Antibody variants against the putative regulatory protein LFE_0963

Target, bacterial LFE_0963: MSSRTQAFVNIGLGNVVAMGHIISIVGVNSAPVRRMREAAQEKNLLIDASEGRRTRSVIIMDSGHIILSALQPETLGNRMNGREEDSDAGDSE

Starting antibody Fv, numbered sequentially along each chain: VH: QVQLVQSGAEVKKPGSSVKVSCKASGGSSNNYIISWVRQAPGQGLEYLGWIALNYLQAKYNEKFKGRVTITADKSTSTAYMELSSLRSEDTAVYYCAREDGPVPGADNALAYWGQGTMVTVSS VL: DVVMTQSPLSLPVTLGQPASISCRSSQSLVDSDGDSYLYWFQQRPGQSPRRLIYKASNRDSGVPDRFSGSGSGTDFTLKISRVEAEDVGVYYCMQGLQTIGTFGQGTKLEIK

All structures and effects on binding described here were computed rather than measured.

The starting design served as the first template. Changing D to M at heavy position 107 was predicted to weaken binding. This CDR-H3 aspartate had only grazed target P32, and the methionine could not be placed reliably, so the contacts did not explain the loss.

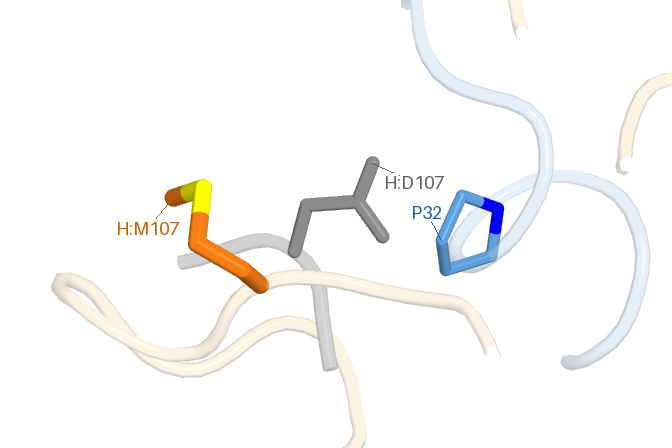
D to M at heavy position 107 near target P32, with the old side chain gray, the new one orange and target residues blue. In every panel, a dashed line is a polar contact in that particular model; only those that persist from model to model count as bonds in the text.

The next variant combined V to S at heavy position 103 with Y to G at light position 37, and computed binding went down. Heavy V103 had made only marginal contact with target V26, whereas light Y37, in CDR-L1, had rested against target S30 and A31. Losing the ring seemed the likelier cause, but the changes came together and neither new residue had a dependable placement.

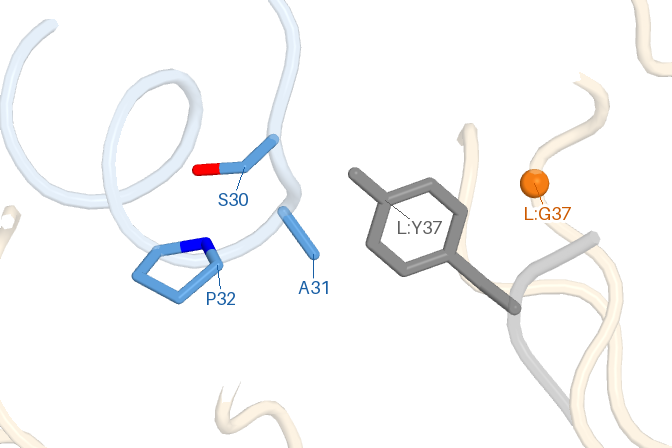
Y to G at light position 37, with target S30, A31 and P32.

L to Y at light position 97, in CDR-L3, left computed binding about the same. The leucine had just brushed target R34, while the tyrosine lay against it and formed a hydrogen bond to it through its own backbone. The closer contact brought no evident benefit, and the template kept leucine.

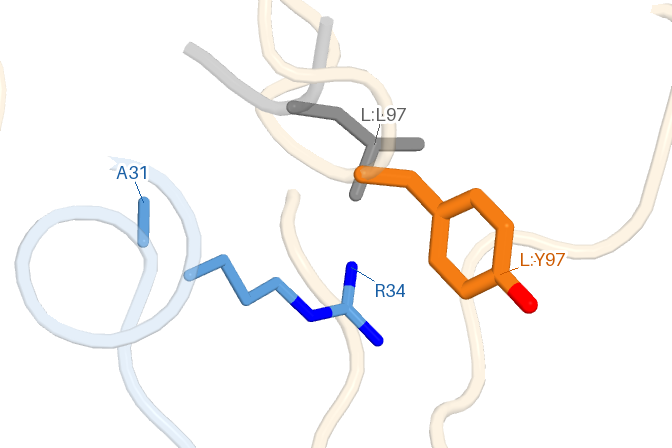
L to Y at light position 97, with target A31 and R34.

E to Y at heavy position 99 was predicted to be harmful. The CDR-H3 glutamate had sat against target P32 and R35 and formed a salt bridge with the arginine. The tyrosine's position was uncertain, but a neutral side chain cannot supply that charge pairing, which probably accounted for the decline.

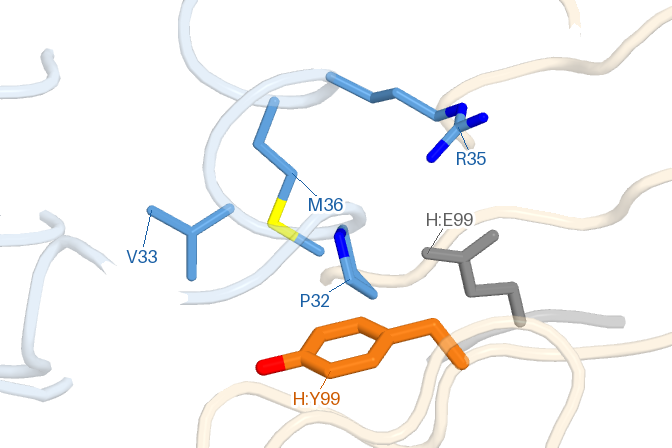
E to Y at heavy position 99, with target P32, V33, R35 and M36.

With K to Y at heavy position 59, in CDR-H2, computed binding also went down. The lysine had formed a salt bridge with E42 on the target helix, and no trustworthy placement emerged for the tyrosine. Removing a positive charge opposite an acidic residue was the simplest explanation.

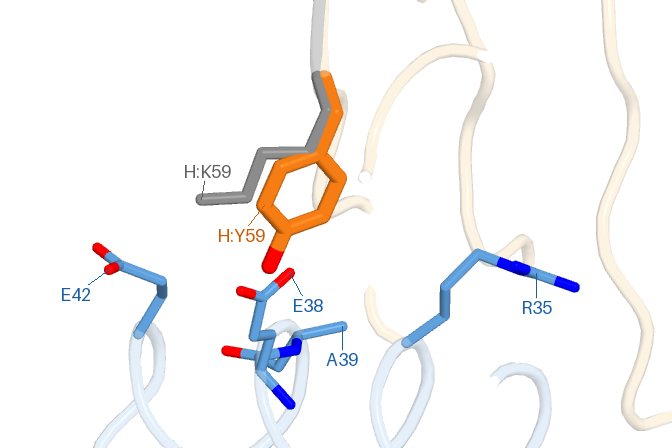
K to Y at heavy position 59, laid onto the template's pose, with target R35, E38, A39 and E42.

Changing V to D at heavy position 103 was predicted to weaken binding. The valine had only skimmed target V26, and where the aspartate would sit remained unclear. A carboxylate is costly to strip of water and may have been unwelcome near a nonpolar residue, although so faint a contact offered little evidence.

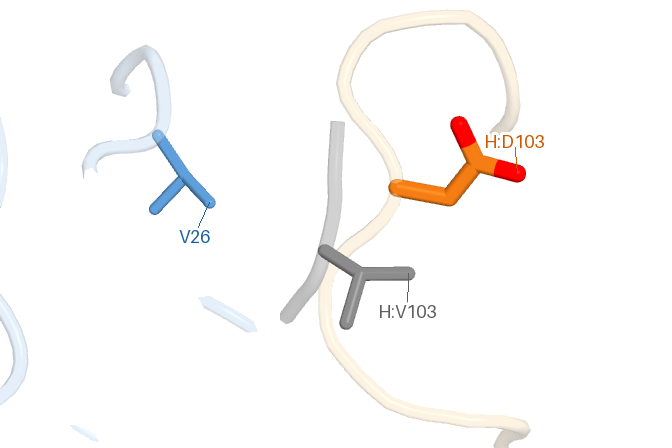
V to D at heavy position 103, with target V26.

Y to A at heavy position 32 and T to Y at light position 99 were together predicted to be harmful. Heavy Y32 had been at the fringe of target M36, and light T99 at the fringe of target R35 and E38. Neither replacement was modelled with confidence, so the contacts could not assign the loss to either. The starting design remained the template.

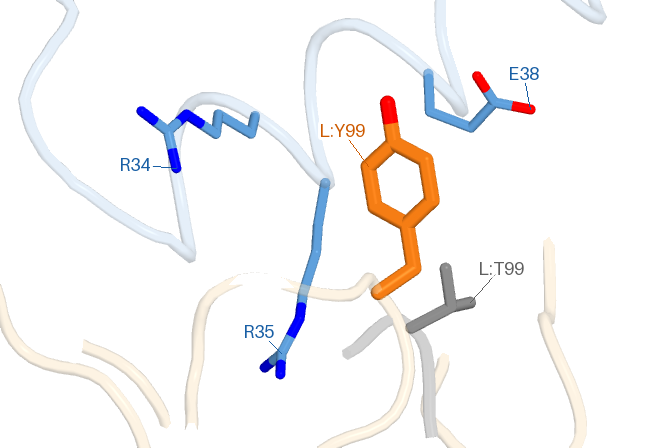
T to Y at light position 99, with target R34, R35 and E38.

Q to F at heavy position 57, in CDR-H2, was predicted to strengthen binding. Both side chains lay against target A39, E42 and K43. Glutamate and lysine have charged tips but hydrocarbon stems, and beside a small alanine these stems can form a nonpolar shelf. The flat ring probably covered that shelf better than the polar amide had. This variant became the template.

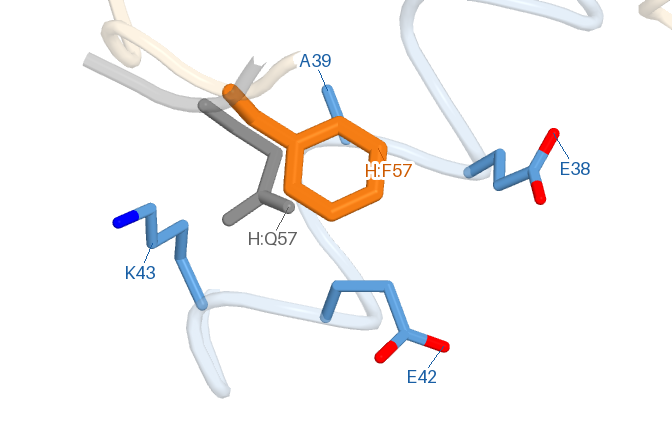
Q to F at heavy position 57, with target E38, A39, E42 and K43.

When F to G at heavy position 57 was paired with Y to F at light position 39, computed binding went down sharply. Neither new residue could be located with assurance. Glycine left no side chain to cover target A39, E42 and K43, whereas light Y39 had scarcely reached target A31. That pointed toward the heavy change, without isolating it.

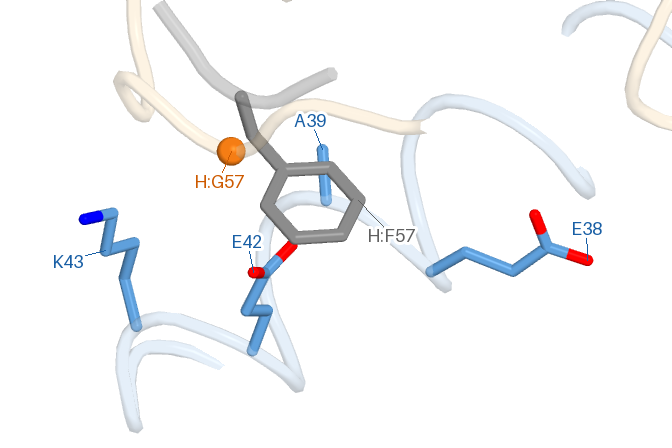
F to G at heavy position 57, with target E38, A39, E42 and K43.

Y to F at heavy position 55 was predicted to weaken binding. The CDR-H2 tyrosine had nestled among target M36, A39, A40, K43, L45 and G64, with a hydrogen bond to the backbone of G64. Phenylalanine kept most of those neighbours and reached target I66, but lost G64 and the bond. Since the two side chains differ only by a hydroxyl, that polar anchor appeared to matter.

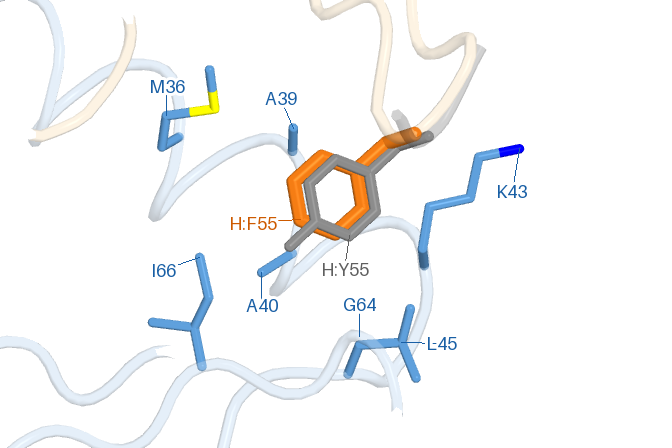
Y to F at heavy position 55, with target M36, A39, A40, K43, L45, G64 and I66.

D to E at light position 31 was predicted to be harmless but no improvement. The longer acid preserved the salt bridge to target R34 and also touched target N29. Among other shifts, light S32 gained a hydrogen bond to target N29, while light Y37 lost one to the backbone of target S30. These gains and losses may have cancelled, and the template kept aspartate.

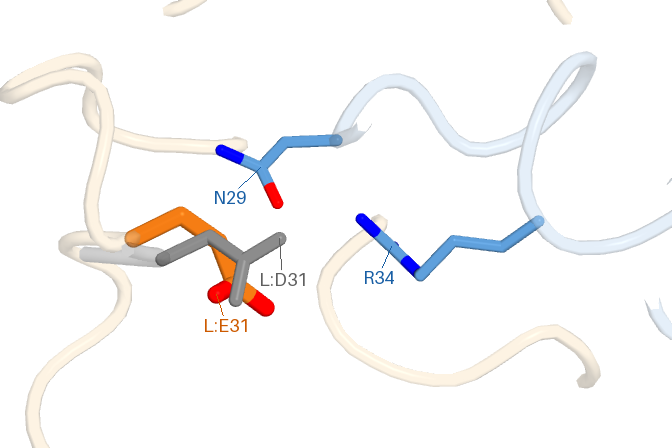
D to E at light position 31, with the template laid onto the variant's pose, beside target N29 and R34.

With N to R at heavy position 54, computed binding went up. The CDR-H2 asparagine had made no consistent contact, but the arginine lay along target M36 and hydrogen bonded to the backbone of target M61. Its length probably let it span a gap, offering its stem to the methionine and its polar tip to the main chain. The change was carried into the template.

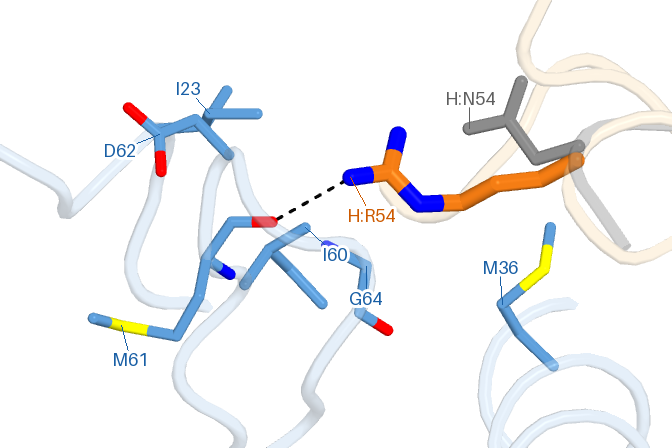
N to R at heavy position 54, with target I23, M36, I60, M61, D62 and G64.

G to P at heavy position 101, in CDR-H3, made essentially no difference to computed binding. Proline settled against target M36, which the glycine had hardly reached, and heavy R54 gained a hydrogen bond to the backbone of target D62. However, neighbouring heavy P102 lost its own contact with M36, so one proline may simply have taken over from the other. The template was unchanged.

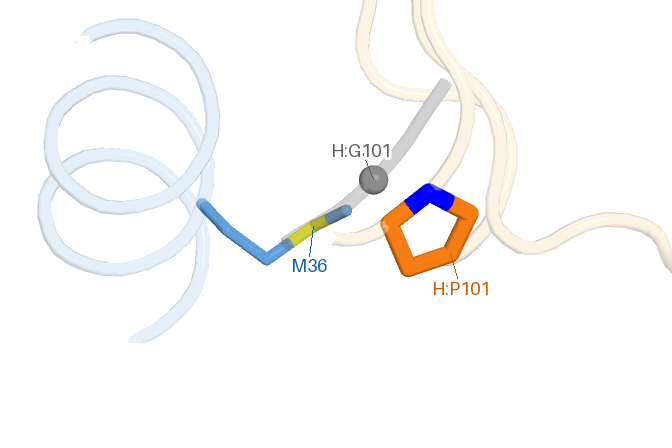
G to P at heavy position 101, with target M36.

G to P at heavy position 101 together with P to L at heavy position 102 was predicted to strengthen binding greatly. The old proline at 102 had covered target V26, V33 and M36. Now the proline at 101 covered target P32, V33 and M36, and the leucine reached I60 on a target strand. Heavy R54 also met target G64, although heavy Y47 lost a hydrogen bond to target R35.

Because the change at 101 had been neutral alone, the gain required the leucine, either by itself or in cooperation with the new proline. Plausibly the proline kept the helix covered while the leucine extended the hydrophobic contact onto the sheet. Both changes entered the template.

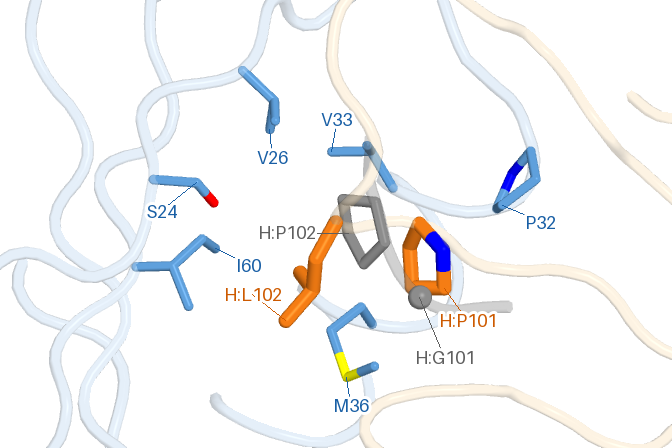
G to P at heavy position 101 and P to L at heavy position 102, with target S24, V26, P32, V33, M36 and I60.

P to V at heavy position 101 with A to M at heavy position 109 left computed binding roughly level. Valine touched target P32, V33 and M36 just as proline had, suggesting that another compact nonpolar residue could serve. Methionine added target A31 and R35 to the alanine's contact with P32, but heavy I33 and R54 came away from target M36, perhaps offsetting this. Neither change was kept.

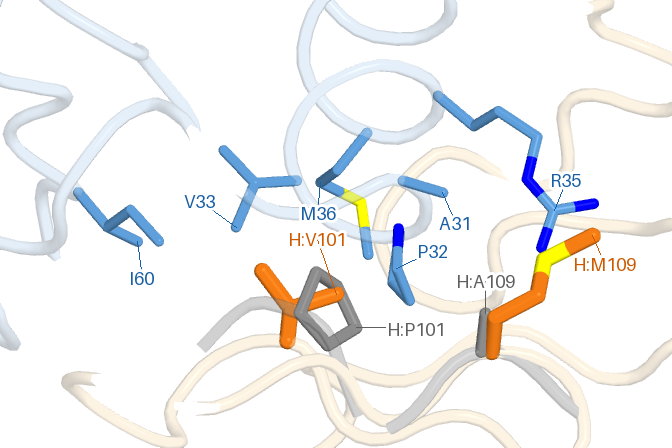
P to V at heavy position 101 and A to M at heavy position 109, with target A31, P32, V33, R35, M36 and I60.

E to Y at heavy position 99, now made on the current template, was predicted to be very harmful. The tyrosine lay against target P32 and R35 and even hydrogen bonded to the arginine, but the glutamate's salt bridge was gone. Heavy R54, Y55 and D107 also lost some packing. As in the earlier variant, the likely lesson was that target R35 needed an opposing charge, for which a neutral hydrogen bond was a poor substitute.

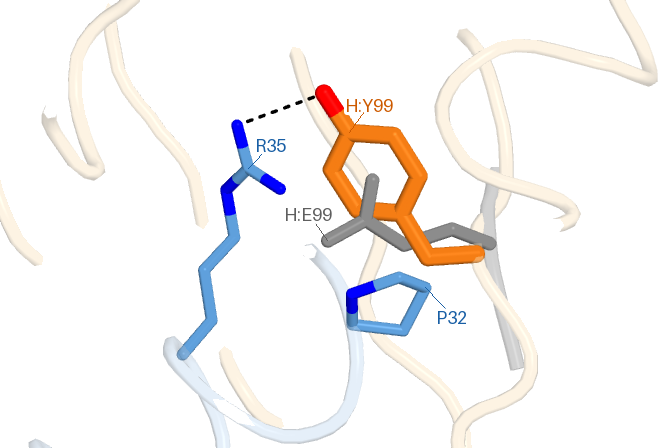
E to Y at heavy position 99, with target P32 and R35.

Y to F at light position 37 combined with L to N at light position 97 was predicted to be helpful. Phenylalanine retained the ring's contacts with target N29, S30, A31 and R34 while giving up a hydrogen bond to the S30 backbone. Asparagine kept the main-chain hydrogen bond that leucine made to target R34 in this template and added another through its side chain. Nearby, light S32 and D33 gained hydrogen bonds to target N29, and light D31 lost its salt bridge to target R34. The rearranged polar network may have produced the gain, but neither change could be credited alone. Both were kept.

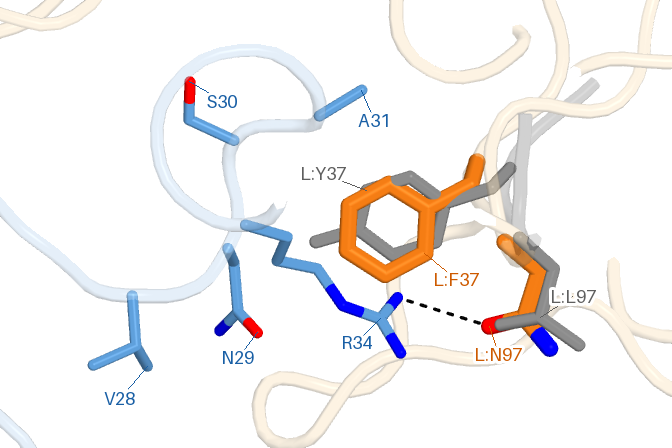
Y to F at light position 37 and L to N at light position 97, with target V28, N29, S30, A31 and R34.

That variant was the best overall, with far stronger predicted binding than the starting design. It carried heavy R54, F57, P101 and L102, together with light F37 and N97.

Final antibody Fv: VH: QVQLVQSGAEVKKPGSSVKVSCKASGGSSNNYIISWVRQAPGQGLEYLGWIALRYLFAKYNEKFKGRVTITADKSTSTAYMELSSLRSEDTAVYYCAREDPLVPGADNALAYWGQGTMVTVSS VL: DVVMTQSPLSLPVTLGQPASISCRSSQSLVDSDGDSFLYWFQQRPGQSPRRLIYKASNRDSGVPDRFSGSGSGTDFTLKISRVEAEDVGVYYCMQGNQTIGTFGQGTKLEIK

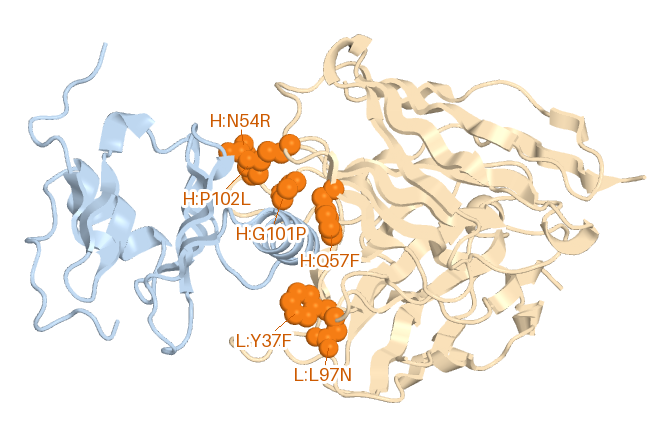
The whole final complex, with the target pale blue, the binder pale orange and side chains that differ from the start as orange spheres.

Taken together, the predictions favored a binder whose heavy chain covered the target helix from A31 to K43 and reached the adjoining sheet. They favored an aromatic ring at heavy 57, a compact nonpolar residue at heavy 101 paired with leucine at heavy 102, and side chains that could both pack and hydrogen bond to the target backbone, namely arginine at heavy 54 and tyrosine at heavy 55. Complementary charges were preferred as well, with glutamate at heavy 99 facing target R35, and lysine at heavy 59 facing target E42 at the start and E38 in the final model. On the light chain, the favored combination was a ring at 37 over target N29 to A31 and asparagine at 97 beside target R34.

The predictions argued against trading either heavy-chain salt bridge for tyrosine, removing the hydroxyl of heavy Y55, or placing aspartate at heavy 103 or methionine at heavy 107. Variants with glycine in place of the ring at heavy 57 or light 37 also fared worse, though each carried a second change. Added contact alone, as with tyrosine at light 97, was not enough to raise computed binding.